User: What is the target, and where does the binder sit on it?

Model: It is a GIY-YIG nuclease family protein from an unclassified Curtobacterium, possibly just one domain. The site combines two loops, neighboring strands and one face of a helix.

User: Here is the target: MPLSSDERKTYRVYALVDPTNGVPYYVGQTANTLANRRQDHVRKSGNTRKGTWVRGLLSNHLEPQIVLLEELTGHRRDAYEREAYWIRKLRDEGQPLLN

And here is the starting binder, a nanobody: QVQLQESGGGLVQAGGSLRLSCAASGRTSGIINRAWFRQTPGKEREFVAAILLSMDFRLYADSVKGRLTISRGNAKNTVSLQMNVLKPDDTAVYYCAAVERNSGGLTQYWGQGTQVTVSS

Modelled complex:
């Protein structure tokens, strides 16, 4: 659901990277800062494969690193389209995304 | 098997520049990423930068963003780390790494490391 059809925001498409090997394991998008979004992933790791990976890092006193893939100004549907693009592209390249 | 060899380390004054290289040999098909890490005595090995080979896309730790640049080297199967505006805190052993994806998962290969010392 869009927040507002007329409101344009800055969105960041990002990857979560494993600090032990430099490999991107997850792609997401956010209108928030990357620092805040990384904290959300650390604090609220659900029962997904990504969540299990994050908890594994935390149990070894590590945290995922967040890196920017693309910044855009537009609507949330534009951010979802770019997120999907990066997921497909990275998977086609052989990256082991957990999405 | 992949073998990695770093070169280009040494002593440099603060504010100076240095370029590291890492050559890969052996069976390099299946390598998806190349990366640099660094380690100071008594600390864990720290991620510095990675390059996603098929996209030529680069990832950086926040501590080095804007000063260090990972890129493909001039020679085949070589990556480099251009290090600018060096600080004493950048003093470390720098390791190159490669990640191979195979049917069993990921395998990570390491070089032997090269010392970088930044004097004030």
């Amino acid at each position: 659901m869009p927040l507002s059809s007329d409101e344009r925001k800055t969105y960041r498409v990002y990857a979560l990277v494993d600090p032990t090997n430099g490999v991107p394991y997850y792609v997401g998008q956010t209108a928030n800062t990357l620092a805040n979004r990384r904290q959300d992933h650390v604090r609220k790791s659900g029962n997904t494969r990504k969540g299990t990976w994050v908890r594994g890092l935390l149990s070894n006193h590590l945290e995922p690193q967040i890196v920017l893939l693309e910044e855009l100004t537009g609507h949330r549907r534009d951010a979802y389209e770019r997120e999907a693009y990066w997921i497909r592209k990275l998977r086609d390249e052989g990256q082991p995304l957990l999405n | 098997q992949v073998q990695l060899q770093e070169s280009g380390g040494g002593l440099v004054q603060a504010g100076g520049s240095l370029r590291l290289s890492c050559a890969a040999s052996g069976r390099t098909s299946g390598i998806i990423n190349r990366a640099w890490f660094r380690q100071t005595p008594g600390k864990e090995r720290e991620f510095v930068a990675a390059i996603l080979l098929s996209m030529d896309f680069r990832l950086y730790a926040d501590s080095v963003k804007g000063r260090l640049t990972i890129s493909r080297g001039n020679a085949k199967n070589t990556v480099s780390l251009q290090m600018n505006v060096l600080k004493p805190d950048d003093t470390a052993v720098y390791y190159c790494a490669a990640v191979e994806r195979n049917s069993g998962g990921l395998t990570q290969y390491w070089g032997q490391g090269t010392q970088v010392t930044v004097s004030s």

How do they meet?

Model: All structures and binding effects here are inferred by computation, not observed. With each chain numbered sequentially, the binder's Asn33 in CDR1 hydrogen-bonds to the target's Gln95. CDR2 meets the target's helix around Trp86 and Glu93, while CDR3 and the framework cover its loops around Asn21 and Pro96. Each mutant is made from, and compared with, the best design so far, called the reference.

User: Classify L52I as affinity-enhancing, affinity-reducing or neutral.

Model: Affinity-enhancing, by prediction, so it becomes the reference. This CDR2 side chain shifts from the target's Pro24 to Gln95, perhaps because isoleucine branches closer to the backbone. The gain comes despite CDR3 losing contacts with the target's Gln95 and Pro96.

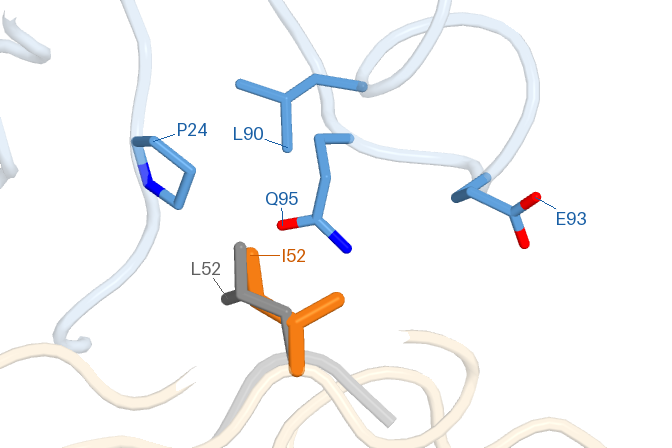
L52I beside the target's Pro24, Leu90, Glu93 and Gln95, with the old side chain gray, the new one orange and target residues blue. Throughout, dashed lines are the polar contacts of just the one model drawn; the text counts only contacts that most of the models share.

User: With N33F+S54N+L106F, would the binder hold on more firmly?

Model: No, far less firmly in the prediction, which finds no reliable binding arrangement. The reference's Asn33 and Ser54 hydrogen-bond to the target's Gln95 and Glu93. Phenylalanine cannot make the first bond, but no replacement can be blamed individually.

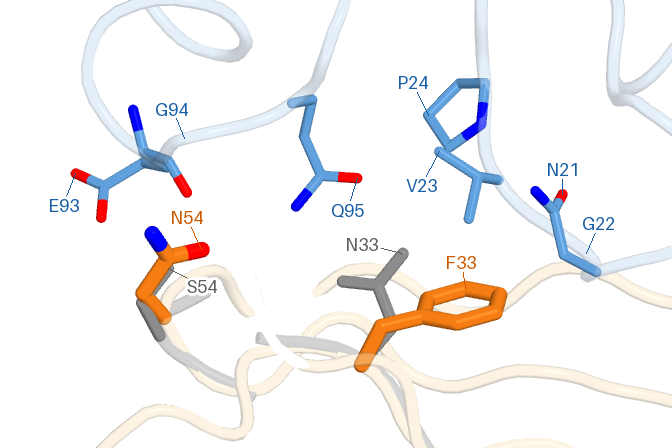
N33F and S54N laid onto the reference's pose, near the target's Val23, Glu93 and Gln95.

User: Could I32M+N33S+I52L give a tighter hold?

Model: No, a much looser hold is predicted. The binder's Met32 reaches the target's Val23, and Leu52 stays against Gln95. The shorter Ser33 loses the hydrogen bond to Gln95, a plausible cost, though the mutant also undoes the earlier gain at 52.

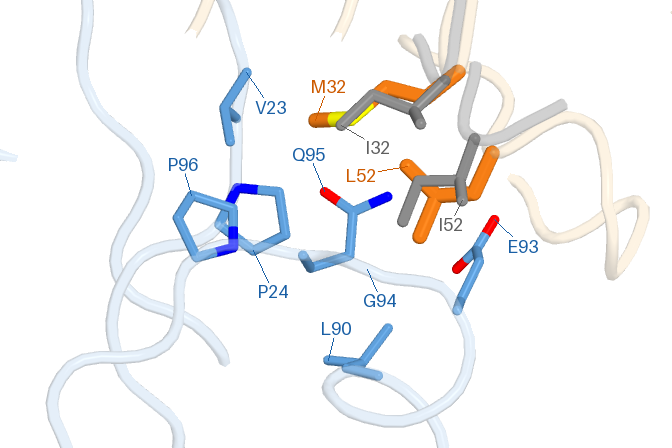
I52L and I32M near the target's Val23, Pro24 and Gln95.

User: Does I52V make this a better binder?

Model: No, a far worse one by prediction. One carbon shorter, valine only grazes the target's Gln95, which isoleucine rests against. Looser packing may contribute, but seems too small a change to explain the whole drop.

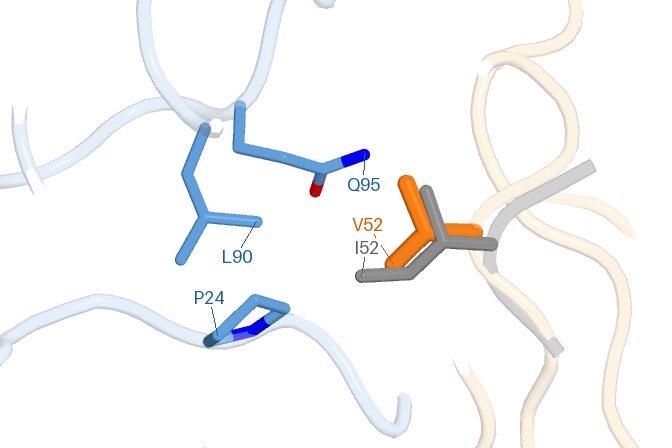
I52V beside the target's Pro24, Leu90 and Gln95.

User: Predict the consequence of A35T+S54D+F57Y for target engagement.

Model: Probably weaker engagement. The binder's Asp54 puts a negative charge beside the target's Glu93, where serine offers a hydrogen bond, so repulsion is plausible. Thr35 adds little, and Tyr57 keeps phenylalanine's contacts. The binder's Asn33 also loses its bond to the target's Gln95, although Ile32 gains a backbone bond there.

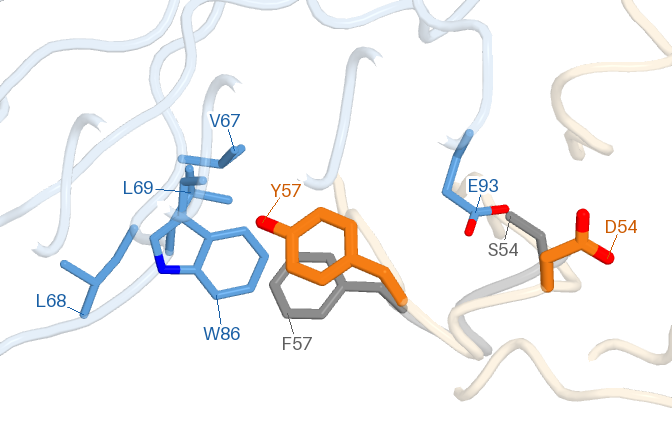
F57Y and S54D near the target's Leu69, Trp86 and Glu93.

User: How would you classify S54A+F57Y+L106F?

Model: Strongly affinity-reducing, as modelled. The binder's Ala54 touches the target's Glu93 but has no hydroxyl to bond with it. Tyr57 trades contact with the target's Trp86 for a hydrogen bond to the Leu68 backbone, and Phe106 settles against Pro96. The new contacts apparently fail to cover the losses.

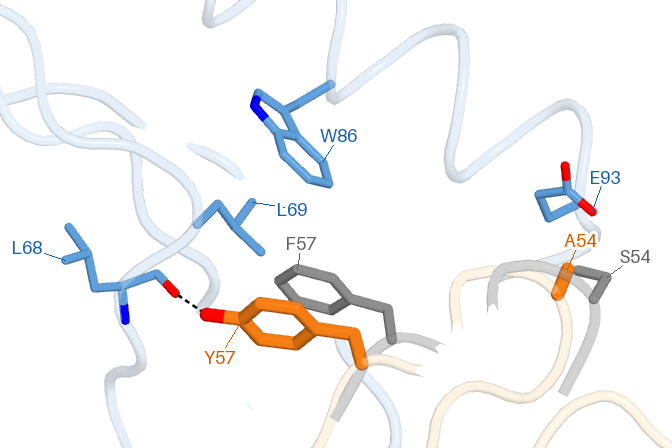
F57Y and S54A near the target's Leu68, Leu69, Trp86 and Glu93.

User: Would F57L+R101I+L106V make the binder hold more firmly?

Model: Yes, more firmly by prediction, and all three are carried forward. The binder's Leu57 keeps the hydrophobic contact with the target's Leu69 and Trp86. In CDR3, Ile101 exchanges arginine's hydrogen bond to the target's Gly94 backbone for nonpolar contact with Pro96, while Val106 stays peripheral. The binder's Ile32, Phe47 and Ile52 also gain contacts, suggesting a snugger overall fit that no single replacement can claim.

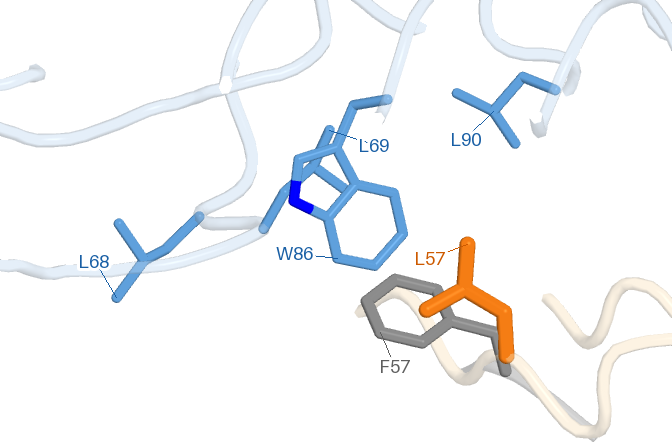
F57L beside the target's Leu69, Trp86 and Leu90.

User: Could M55S tighten the hold?

Model: No, the computed hold is looser. The binder's Met55 lies along the target's helix, across Trp86, Lys89, Leu90 and Glu93. Serine gives up that coverage for a hydrogen bond to Glu93, while the binder's Ser54 loses its own. This surface seems to favor a long, nonpolar side chain.

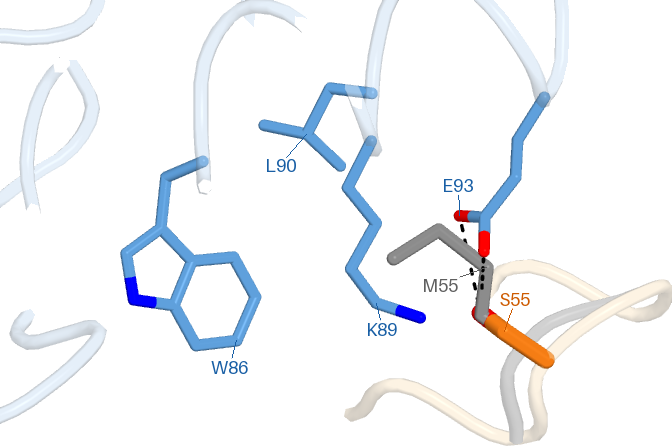
M55S against the target's Trp86, Lys89, Leu90 and Glu93.

User: Does G104N improve the binder?

Model: No, it is predicted to be about the same, so the reference stays. Neither glycine nor asparagine at this CDR3 position makes lasting contact with the target.

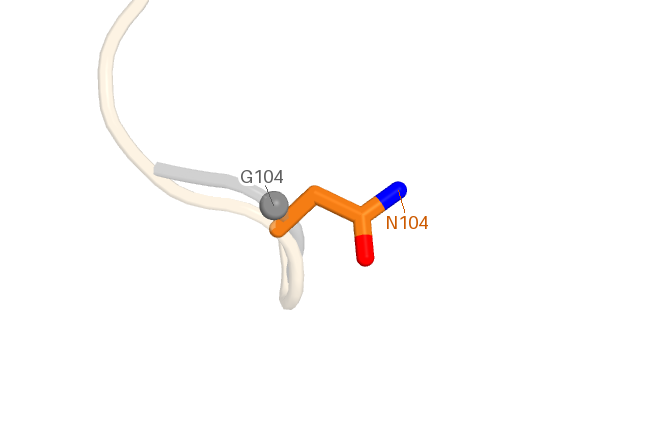
G104N, with no target residue close enough to be drawn.

User: What do you predict for I32T+N33Y+S54G?

Model: Probably much weaker engagement. The binder's Thr32 loses touch with the target's Gly94, and Gly54 cannot keep serine's bond to Glu93. Tyr33 leaves the target's Gln95 and bonds to the backbone of Gly22 and Val23 instead. The binder's Ile52, Leu59 and Gln108 lose contacts too, suggesting a disturbed fit.

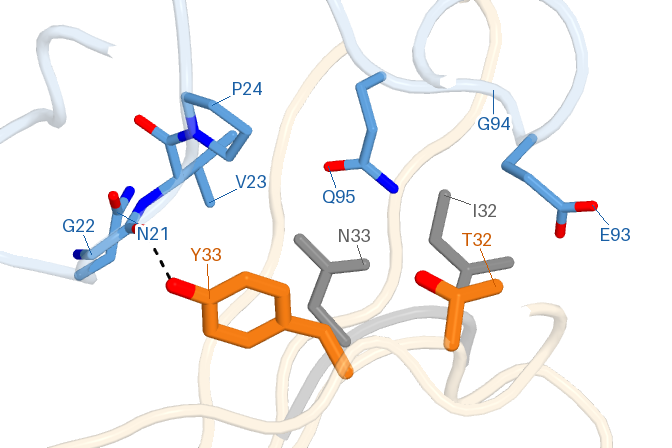
N33Y and I32T near the target's Gly22, Val23, Gly94 and Gln95.

User: Classify N33F+I52V+L57Y for its effect on affinity.

Model: Predicted to be strongly affinity-reducing, with the binder's placement too uncertain to read contacts from. The replacements alter both Asn33 and Ile52, which meet the target's Gln95, and bring a larger, more polar side chain to the position facing Leu69 and Trp86. Their effects cannot be separated.

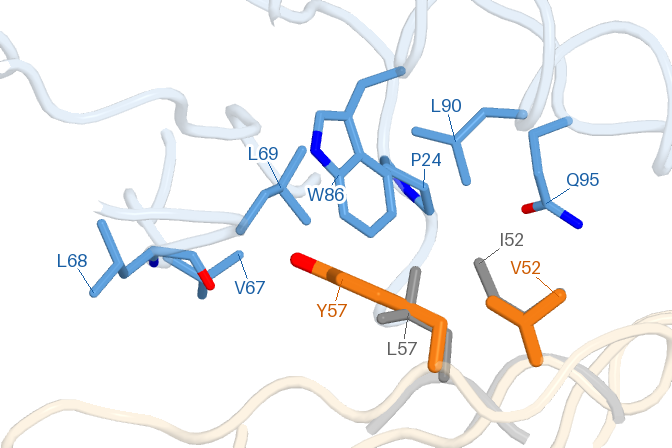
L57Y and I52V laid onto the reference's pose, near the target's Pro24, Leu69, Trp86 and Gln95.

User: Would the binder grip more firmly with V99I?

Model: No, about as firmly as before in the model, and the reference stands. Either side chain at this CDR3 position only brushes the target's Asn21 and Val23. Elsewhere, the binder's Phe47 gains the target's Gln65 while Ile101 loses Pro96.

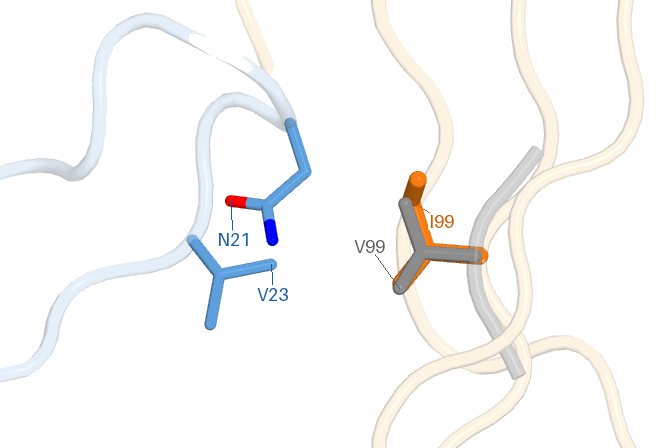
V99I beside the target's Asn21 and Val23.

User: Could I32V+I52S+S54R give a tighter hold?

Model: No, a far looser one is expected. The binder's Ser52 bonds to the target's Glu93, and Arg54 to Glu93 and the Asp92 backbone. However, Ser52 gives up packing against the target's Pro24 and Gln95, and Val32 leaves Gly94. Extra hydrogen bonds seem a poor substitute for that fit.

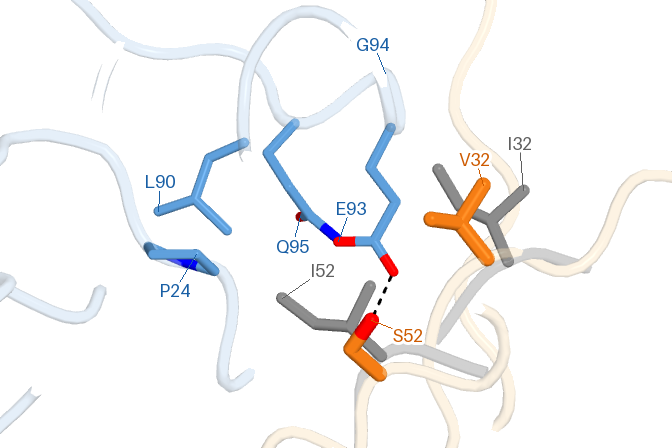
I52S and I32V near the target's Pro24, Glu93, Gly94 and Gln95.

User: Does I52N+M55S+G105I make a better binder?

Model: No, a much worse one by prediction, with no dependable complex. Two hydrophobic CDR2 residues, facing the target's Pro24 and its helix, turn polar. M55S is already unfavorable alone, while the part played by G105I, at a position without steady contact, is unknown.

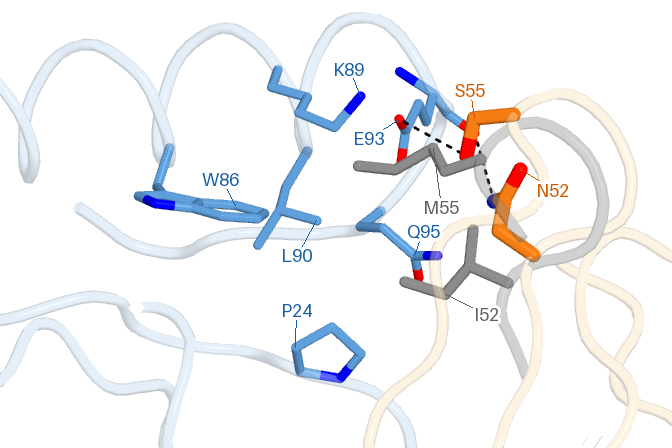
M55S and I52N near the target's Pro24, Trp86, Leu90 and Gln95.

User: Predict how I32F+N33S+Q108R affects engagement.

Model: Probably far weaker engagement, and the model cannot settle where the binder sits. The replacements affect residues that meet the target's Gly94, Gln95 and Thr20. Both mutants carrying Ser33 fare badly, though neither isolates it.

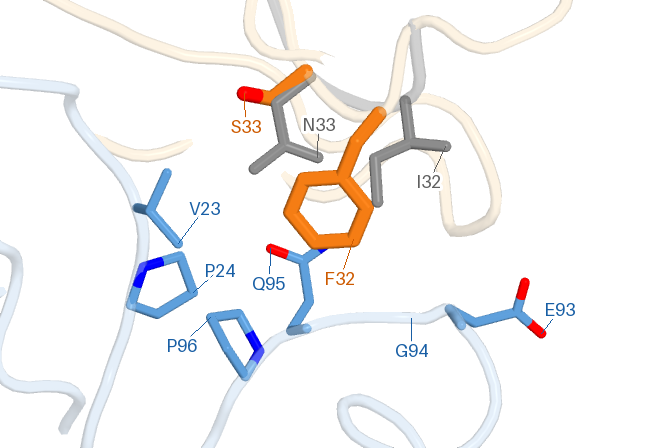
I32F and N33S laid onto the reference's pose, near the target's Val23, Gly94 and Gln95.

User: Is A35V affinity-enhancing, affinity-reducing or neutral?

Model: Neutral, as computed, so it is not kept. Alanine at this CDR1 position skims the target's Asn21, and valine adds only a glancing contact with Gly22.

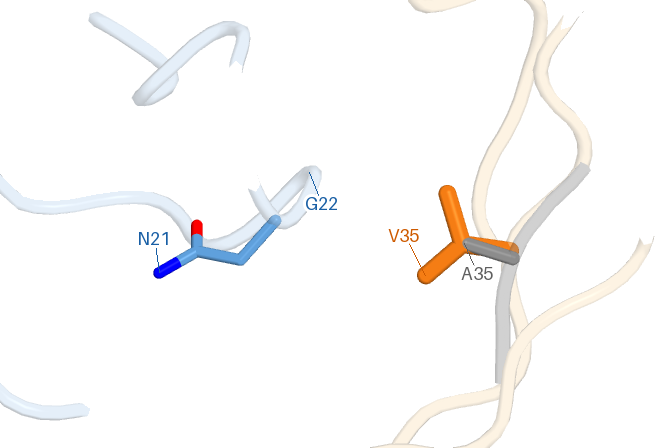
A35V beside the target's Asn21 and Gly22.

User: With I52Y+L57M+Q108Y, would the binder hold more firmly?

Model: No, much less firmly by prediction, and no trustworthy arrangement emerges. Tyrosine may be too bulky for the space Ile52 fills beside the target's Pro24 and Gln95, but the other replacements could also be responsible.

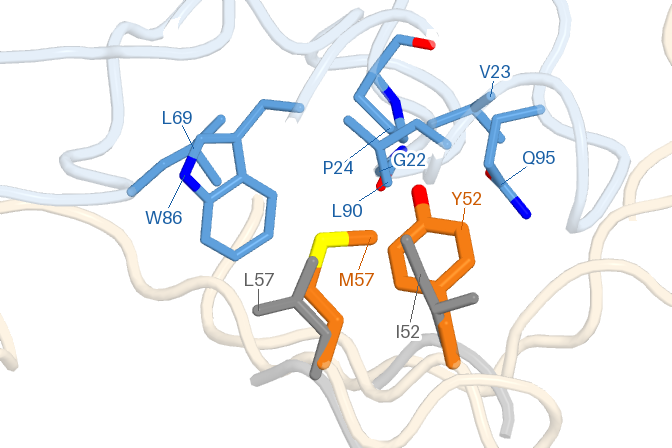
I52Y and L57M laid onto the reference's pose, near the target's Pro24, Leu69, Trp86 and Gln95.

User: Could S54R+L57Y+I101D tighten the hold?

Model: No, the predicted hold is far looser, with no well-defined binding position. Arginine might seem a natural partner for the target's Glu93, but it is much larger than the binder's Ser54. Asp101 also puts a charge where isoleucine meets the target's nonpolar Pro96. Either could hurt, as could Tyr57.

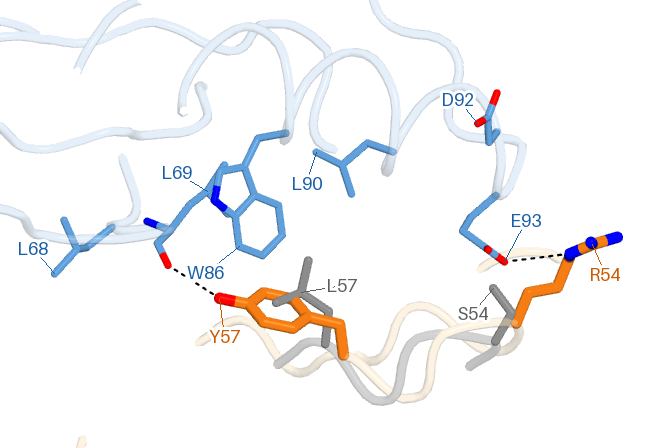
L57Y and S54R near the target's Leu69, Trp86, Asp92 and Glu93.

User: Does I32K+I52V+Q108L make this a better binder?

Model: Yes, the prediction says it does, and it becomes the reference. The binder's Lys32 leaves the target's Gly94 and lies loosely near Glu93 and Gln95, where its positive charge may help, though no salt bridge appears. Leu108 gives up glutamine's bond to the target's Thr20 backbone but stays against Asn21, now joined by the binder's Val106. Val52 loses the target's Pro24 yet rests on Gln95. Since I52V alone is strongly unfavorable in an earlier reference, its effect appears to depend on the surrounding residues.

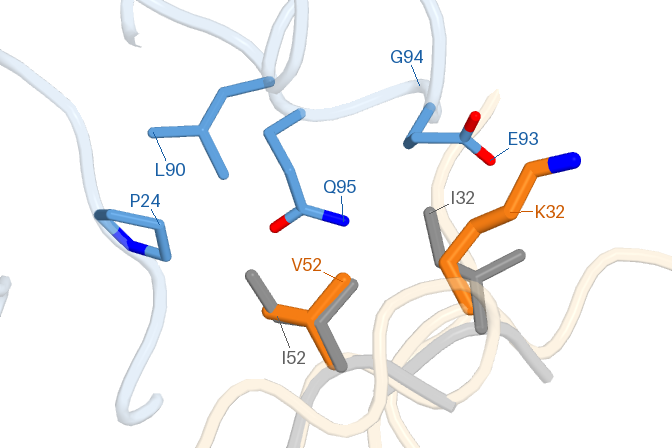
I52V and I32K near the target's Pro24, Glu93, Gly94 and Gln95.

User: Which design comes out best overall?

Model: That last mutant, which is predicted to bind far better than the start and has a confidently modelled interface. Relative to the start, it carries I32K+L52V+F57L+R101I+L106V+Q108L.

Its sequence is: QVQLQESGGGLVQAGGSLRLSCAASGRTSGIKNRAWFRQTPGKEREFVAAIVLSMDLRLYADSVKGRLTISRGNAKNTVSLQMNVLKPDDTAVYYCAAVEINSGGVTLYWGQGTQVTVSS

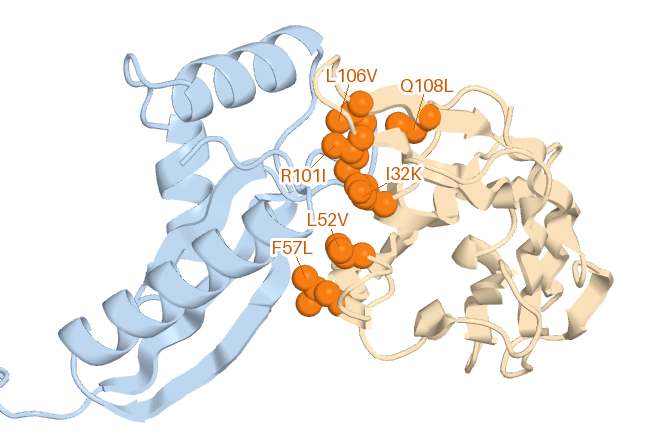
The final complex, with the target pale blue, the binder pale orange and side chains that differ from the start as orange spheres.

User: So what does this target want from a binder?

Model: The predictions favor broad nonpolar contact with small polar anchors. The binder's Met55 covers the target's helix, Leu57 meets Leu69 and Trp86, and Leu59 meets Pro24 and Val67. The framework's Phe37 and Phe47, along with Ala50, cover the target's loop from Pro19 to Gly22, although no mutant tests these or Leu59. In CDR3, the best design uses aliphatic side chains, with Ile101 on the target's Pro96 and Val106 and Leu108 on Asn21.

The anchors are the binder's Asn33 and Ser54, bonded to the target's Gln95 and Glu93. Every mutant replacing either fares worse, though always with other replacements present. Binder position 52 favors a compact, branched side chain against the target's Gln95, isoleucine or valine depending on context. The replacements tried alone at binder positions 35, 99 and 104 make little difference.

The predictions argue against shrinking the binder's Met55 to serine and, less directly, against polar or bulky residues at 52, tyrosine at 57, and a negative charge at 54 beside the target's Glu93.